Side-chain changes in a nanobody directed at a DUF3800 protein

The target is a DUF3800 domain-containing protein from Candidatus Zambryskibacteria. The site modelled here is formed mainly by helices and neighboring loops, and presents a mixture of aromatic, aliphatic and charged side chains.

Target sequence: MICIDESGDSGDKGGRYFVIAAVESSNPKRLKNLVKHFCAQKKIKEIKGSLLEVPERQALLNSLNYADDYQVSYLILDKKHFQRKDILGQNVLFNYLASFVCEDIFRRATSEITLCFDNRTVRTTSKYSLPDYLKAKSIEWNVVHNINVHFPESHDHTGIQITDLIANTIYRSYKYNQPHFYKQISILKSIKFPYQQFGK

The binder is a nanobody, whose framework supports three variable loops, CDR1 to CDR3.

Starting sequence: QVQLAETGGGLVQPGGARTLSCAASESSLEYDEMGWYRQAPGKPRELVAEINIFGLTRYGDSLKGRFTISRDNAANTVNLQMNNLAPEDTALYYCNALAAEGDSYRHYWGQGTQVTVSS

This is the structural model for those sequences.
């Protein structure tokens, strides 16, 4: 399982930071059961990271970390150093930043690659161009495996809900200086962008 | 059709510097994602540097800090500044444009320019 979601806003709205996170899991059934159990206990339809209280976030991270069957790669953009912010360019920006997160995942793949992006976070123009863009990049990286890209609804996809939790947790660590939960995430790779200018 | 031409290759001494230039004759490069790639004999082609339409850059992992990509929209060129060259940098260097066409992307490649770092 490979699920990708964002936190923050890539355009002029919102705060300084924008996060794209990917969650890889070798045991998606365990993650599905974890989400279903939590949602049933709380009598909610889906997990939304931005709406979780501190005890709920801790309980989900404890349950997630019960096994070593997931890892996270993310990119964080410091928008303070991002000079061109027009609405027409937002899908191009998203595709480009997503490719940073996907490159290491694609290079490590041993079989067919299936990516799931949250349907609600990807702009309509990105949904048309993102699969073709990632396929073009995979050719540049000499990746021999087939690339499949899907845009499921989050309420129907427990992997996207876990990825939303993870993306939000990373975002909060940078935006609010709240590293307690971030330190509990199994981070494989972090990309701070733009390189020399990030955080300055 | 994007037609790309690379210049600036040649023989360089170790520790030397060189600037490669990529120009287009029939189209503006301003709205394309541009990159430099290289291929040494018997090795796969690898990313050296890329620059998107926003000026955001990305470099190959082994090349950070020595190479700089830049875009000159007035000259309609994309340049690669290479510093502190070593024999392992010997390769055929290619320019690439990744152009959006409706809902698709298409690659356009130059013929390449040879950079040879003498031992």

Residues are numbered sequentially along each chain, without an antibody numbering scheme. All structures and binding effects below come from calculation and have yet to be tested by experiment.

1. The first variant combines R58I in CDR2 with Y105N in CDR3. Binder Arg58 hydrogen-bonds to target Ser99, lies against Phe100 and forms a salt bridge with Glu103, while binder Tyr105 rests on target Ser129, Asp132 and Tyr133. Predicted binding is reduced, and the starting design is retained. No reliable complex emerges, and the cost cannot be divided between the two changes.

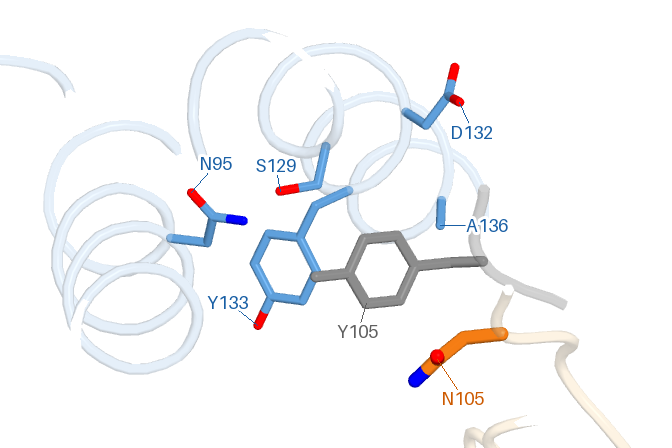
Y105N overlaid on the earlier pose near target Ser129, Asp132 and Tyr133, with the old side chain gray, the new one orange and target residues blue. Only one of the repeated predictions is pictured each time, with dashes for its possible hydrogen bonds; only those that persist from model to model count as bonds in the text.

2. E33R in CDR1 is paired with Y105V. Binder Glu33 contacts target Tyr96, hydrogen-bonds to Tyr133 and forms a salt bridge with Lys137; binder Tyr105 also leans on target Tyr133. The calculation disfavors the pair and cannot place the binder with confidence. Repulsion from target Lys137 and loss of aromatic packing are both plausible causes.

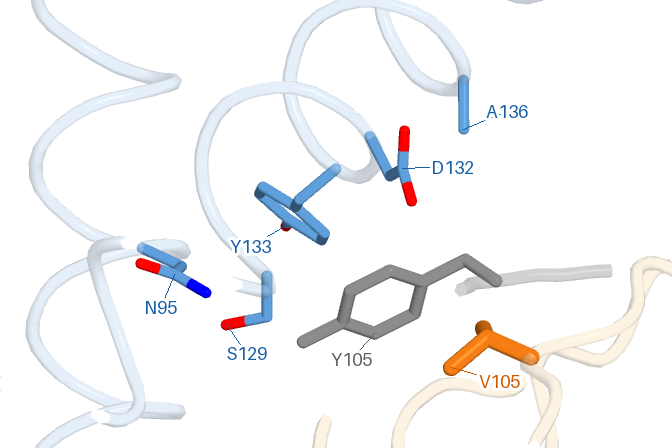
Y105V overlaid on the earlier pose, beside target Asp132, Tyr133 and Ala136.

3. D103Y replaces a CDR3 aspartate that only grazes target Tyr128 and Asp132. Predicted binding is improved, making this the best design so far. The new ring lies against target Tyr128 and Ser129. Elsewhere, binder Arg45 gains hydrogen bonds to target Asn142 and the Ile139 backbone, and binder Phe54 trades contact with target Leu93 for a backbone hydrogen bond to Arg84. The benefit may reflect added packing, removal of a negative charge near target Asp132, or both.

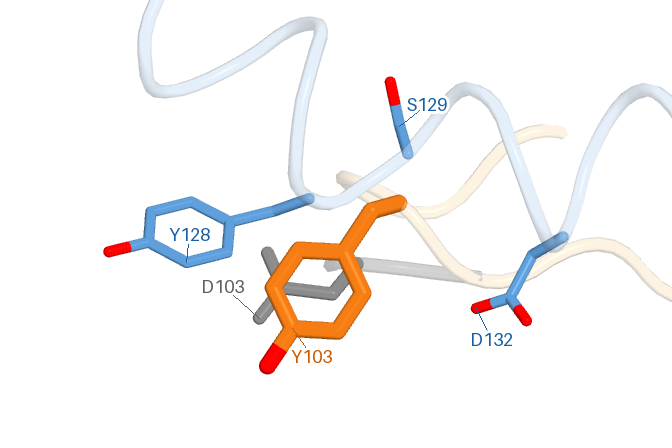
D103Y with target Tyr128, Ser129 and Asp132.

4. R58E reverses the charge of the binder arginine that engages target Ser99, Phe100 and Glu103 while sitting close to Lys137. This change is strongly disfavored by the calculation, which finds no dependable binding arrangement. Although glutamate might complement target Lys137, it would also face Glu103, and its shorter side chain probably cannot reproduce the contacts of arginine.

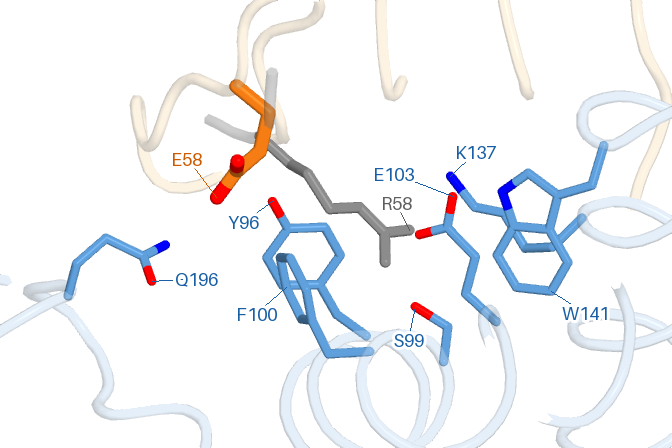
R58E among target Ser99, Phe100, Glu103 and Lys137.

5. N52Y enlarges a CDR2 asparagine that sits against target Tyr96. Predicted binding is reduced. The tyrosine still meets that ring, but binder Leu56 loses its backbone hydrogen bond to target Tyr96, suggesting that a bulky, rigid side chain here disturbs the fit of the loop.

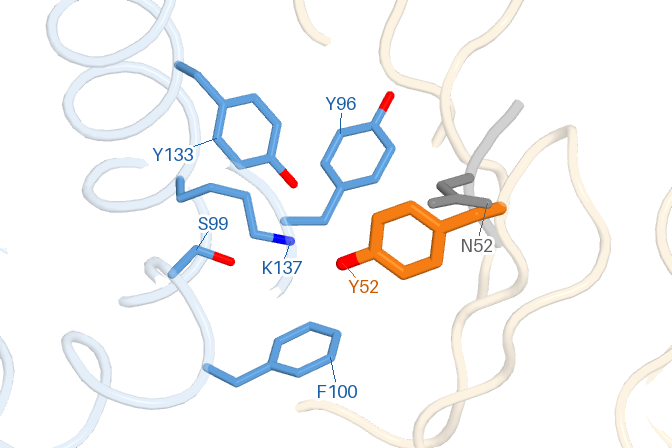
N52Y with target Tyr96, Phe100 and Tyr133.

6. Two CDR2 changes, E50D and F54Y, are made together. Binder Glu50 forms a salt bridge with target Lys137 but lies near the like-charged Glu140; binder Phe54 touches target Ile87 and Val92 and has a backbone hydrogen bond to Arg84. The calculation favors the variant, and both changes are carried forward. Binder Asp50 keeps the salt bridge, no longer crowds target Glu140, and both packs against and hydrogen-bonds to Tyr96. Binder Tyr54 adds packing against target Arg84, while binder Asn96 and Trp109 now reach target Glu140. The shorter acid may ease repulsion, although neither change is tested alone.

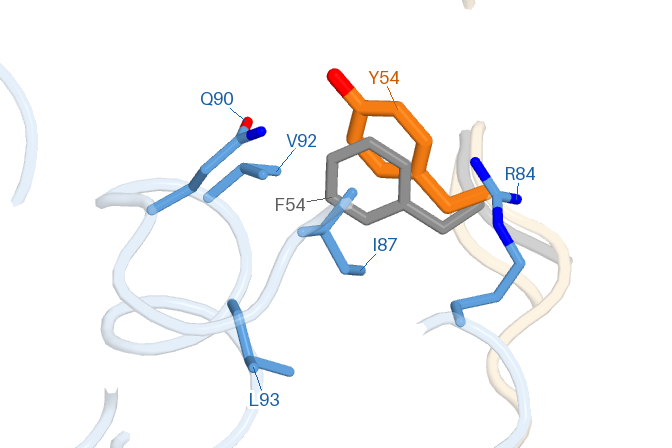
F54Y beside target Arg84, Ile87 and Val92.

7. L98A trims a CDR3 leucine in contact with target Tyr133 and Ala136. Predicted binding is greatly reduced, and the complex is no longer modelled with confidence. Leucine probably fills a hydrophobic space against this target helix that a methyl group would leave open.

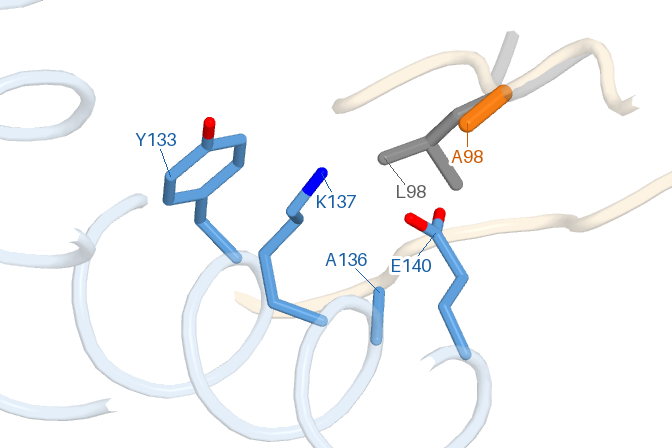
L98A overlaid on the earlier pose, facing target Tyr133 and Ala136.

8. E33K alters the binder glutamate that lies against target Tyr96 and Tyr133 and pairs with Lys137, with Glu140 nearby. The variant is heavily disfavored by the calculation and has no trustworthy placement. This single change points to the importance of binder Glu33, most likely because lysine turns an attraction to target Lys137 into a repulsion.

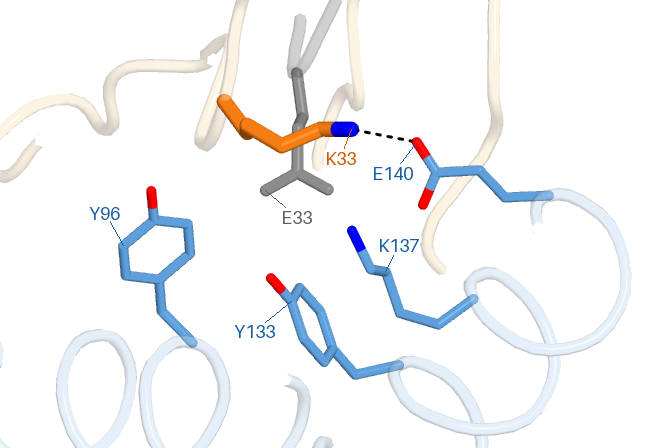
E33K with target Tyr96, Tyr133, Lys137 and Glu140.

9. Y103R exchanges the CDR3 tyrosine resting on target Tyr128. Predicted binding is improved, and arginine enters the best design so far. It only brushes target Thr124, Lys127 and Asp132, while binder Asp50 gains a backbone hydrogen bond to target Tyr96. These sparse contacts do not readily explain the gain, though longer-range attraction to target Asp132 may contribute.

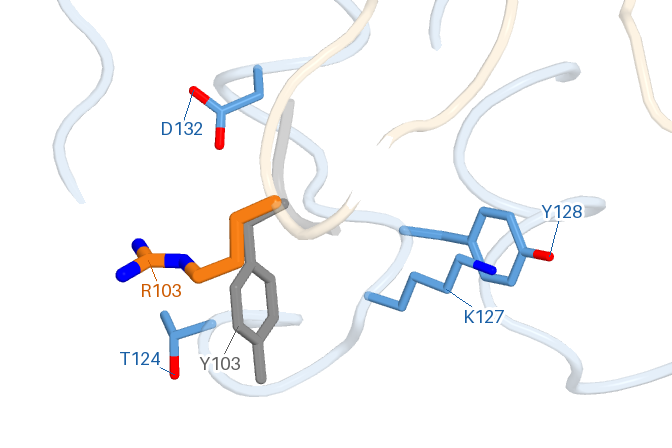
Y103R near target Thr124, Lys127, Tyr128 and Asp132.

10. E33V is combined with R103Y. Binder Glu33 bonds to target Tyr133 and Lys137, whereas binder Arg103 makes only glancing contacts around target Lys127. A large reduction in predicted binding follows, leaving the binder's position uncertain. Valine can supply neither the hydrogen bond nor the salt bridge, but the return to tyrosine probably carries some of the cost.

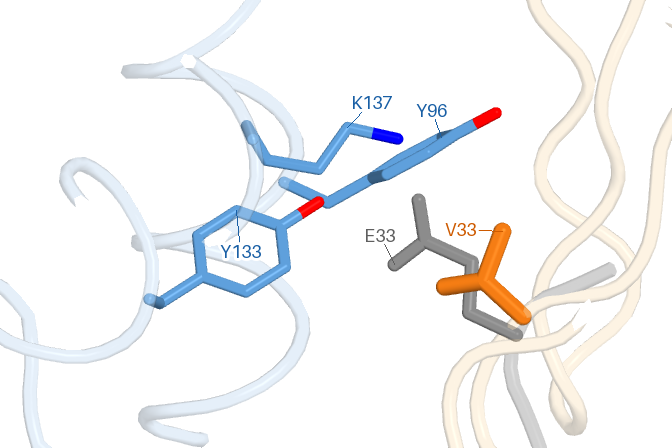
E33V overlaid on the earlier pose, with target Tyr96, Tyr133 and Lys137.

11. The next variant carries Y54S and R103D. Binder Tyr54 lies across target Arg84, Ile87 and Val92 and here hydrogen-bonds to Gln90; binder Arg103 sits loosely near target Asp132. The calculation strongly disfavors the combination and yields no convincing complex. Serine would uncover a hydrophobic patch and aspartate would restore an acid near target Asp132, so either could be responsible.

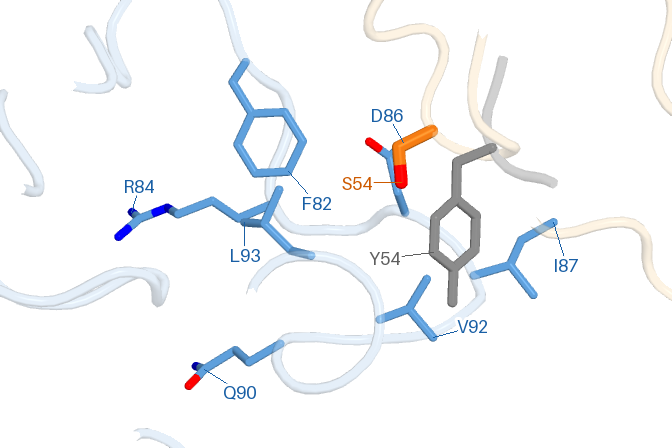
Y54S with target Arg84, Ile87, Gln90 and Val92.

12. N52M accompanies E101S. Binder Asn52 touches target Tyr96, while binder Glu101, in CDR3, has no persistent partner. This variant is favored by the calculation and becomes the best design so far. Binder Met52 keeps the contact with target Tyr96, and binder Tyr37 gains one with target Trp141. Binder Asp50 loses its packing and backbone hydrogen bond to target Tyr96, and binder Arg45 its packing against target Asn142. Flexible methionine may fit where tyrosine does not, but removal of the CDR3 charge could equally account for the gain.

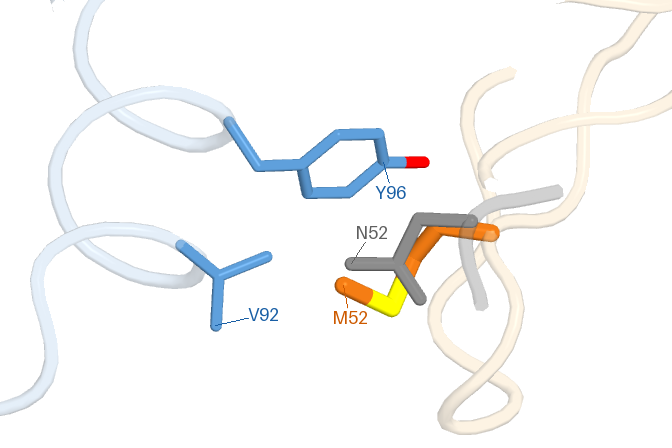
N52M beside target Val92 and Tyr96.

13. E33N and R58S substitute neutral polar groups for two charges. Binder Glu33 bonds to target Tyr133 and Lys137. Binder Arg58 now lies along target Tyr96 and Phe100 and hydrogen-bonds to Ser99, without its earlier salt bridge. Predicted binding is sharply reduced, and no reliable geometry is obtained. The smaller residues probably sacrifice both charge pairing and packing, in unknown proportions.

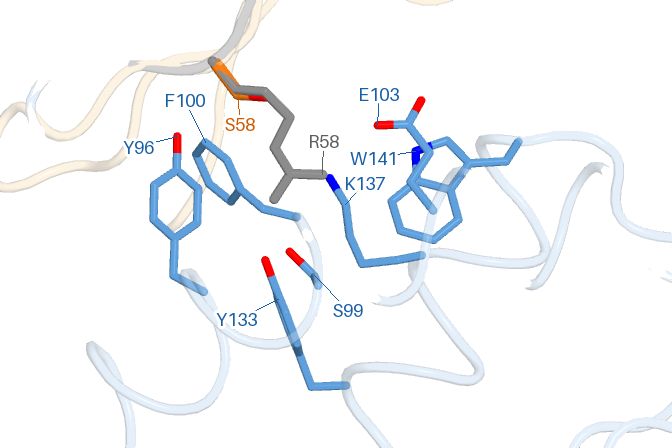
R58S overlaid on the earlier pose, among target Tyr96, Ser99 and Phe100.

14. L56R replaces a CDR2 leucine nestled among target Phe82, Tyr96 and Phe193. The change is strongly disfavored by the calculation, which does not settle on a confident complex. This aromatic cluster probably suits a compact nonpolar side chain and offers little compensation for burying a charge.

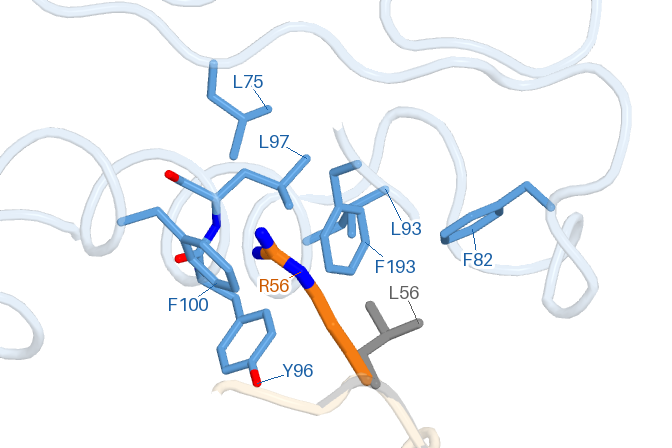
L56R overlaid on the earlier pose, with target Phe82, Tyr96 and Phe193.

15. R103Y is made alone, at a stage when binder Arg103 contacts target Thr125. Predicted binding is reduced, so arginine stays. The tyrosine meets target Tyr128 and Ser129 again and binder His107 gains a hydrogen bond to target Glu140, but binder Arg58 loses packing against target Tyr96. The result agrees with variant 9 and suggests that charge may matter more here than close packing.

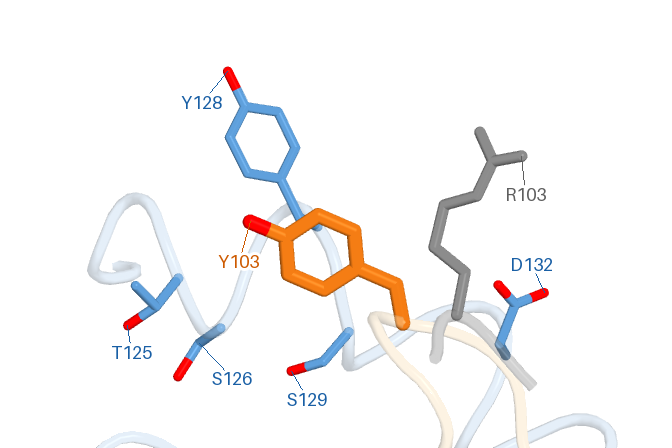
R103Y near target Thr125, Tyr128 and Ser129.

16. R58Y is joined by N96S in CDR3. Binder Arg58 engages target Tyr96, Ser99 and Phe100, while binder Asn96 scarcely reaches target Glu140. Predicted binding is much reduced. Binder Tyr58 rests on target Phe100, Ile191 and Phe193 without the hydrogen bonds of arginine, and binder Ser96 remains marginal. Binder Tyr54 and Leu56 lose their backbone hydrogen bonds to the target, and the former also loses contact with target Val92. This pattern suggests that the new ring displaces CDR2, although a contribution from N96S cannot be excluded.

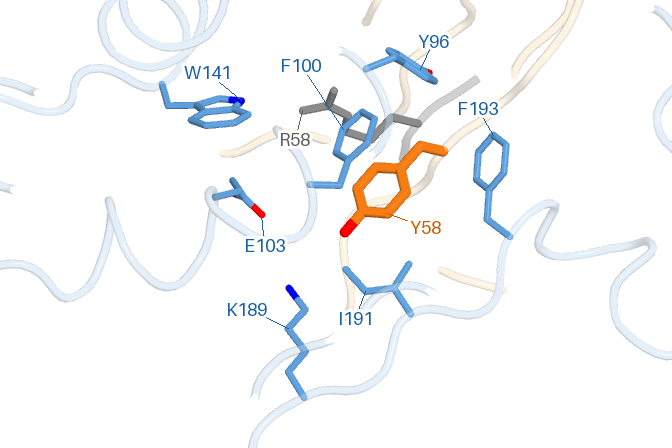
R58Y with target Phe100, Ile191 and Phe193.

The best design overall is variant 12, whose predicted binding is greatly improved over the start and whose interface is modelled with confidence. Relative to the starting sequence, it carries E50D, N52M, F54Y, E101S and D103R.

Final sequence: QVQLAETGGGLVQPGGARTLSCAASESSLEYDEMGWYRQAPGKPRELVADIMIYGLTRYGDSLKGRFTISRDNAANTVNLQMNNLAPEDTALYYCNALAASGRSYRHYWGQGTQVTVSS

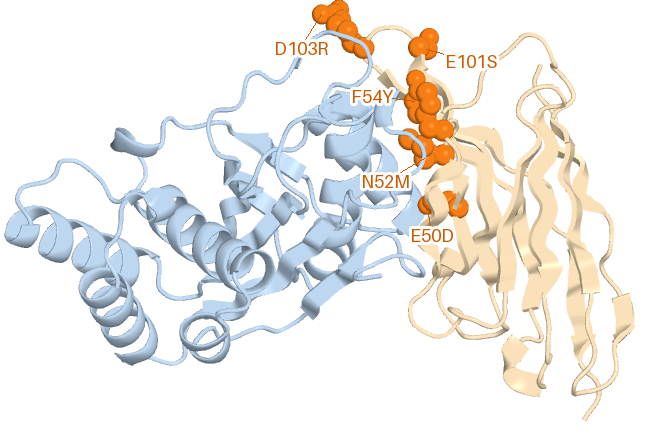
The final complex, with the target pale blue, the binder pale orange and side chains that differ from the start as orange spheres.

The predictions favor a binder that surrounds target Tyr96 and Tyr133 while offering negative charge to Lys137. Binder Glu33 and Asp50 supply that charge and hydrogen-bond to the two tyrosines. Around them, nonpolar packing is preferred: binder Leu56 in the aromatic cluster, Leu98 against the helix, and an aromatic ring at position 54 over target Ile87 and Val92. Arginine at binder position 58 combines packing with hydrogen bonding, and every variant lacking it is disfavored. Binder Tyr105 covers target Tyr133 and Ala136, while binder Tyr37, Arg45, His107 and Trp109 gather around target Glu140, although these four are never varied.

At binder position 103, the calculation prefers arginine to tyrosine and tyrosine to aspartate, and it favors a flexible Met52 together with a neutral Ser101. The binder changes it argues against most directly are a positive charge at position 33 or 56, an acid at 58, a bulky ring at 52 and shortening of the leucine at 98.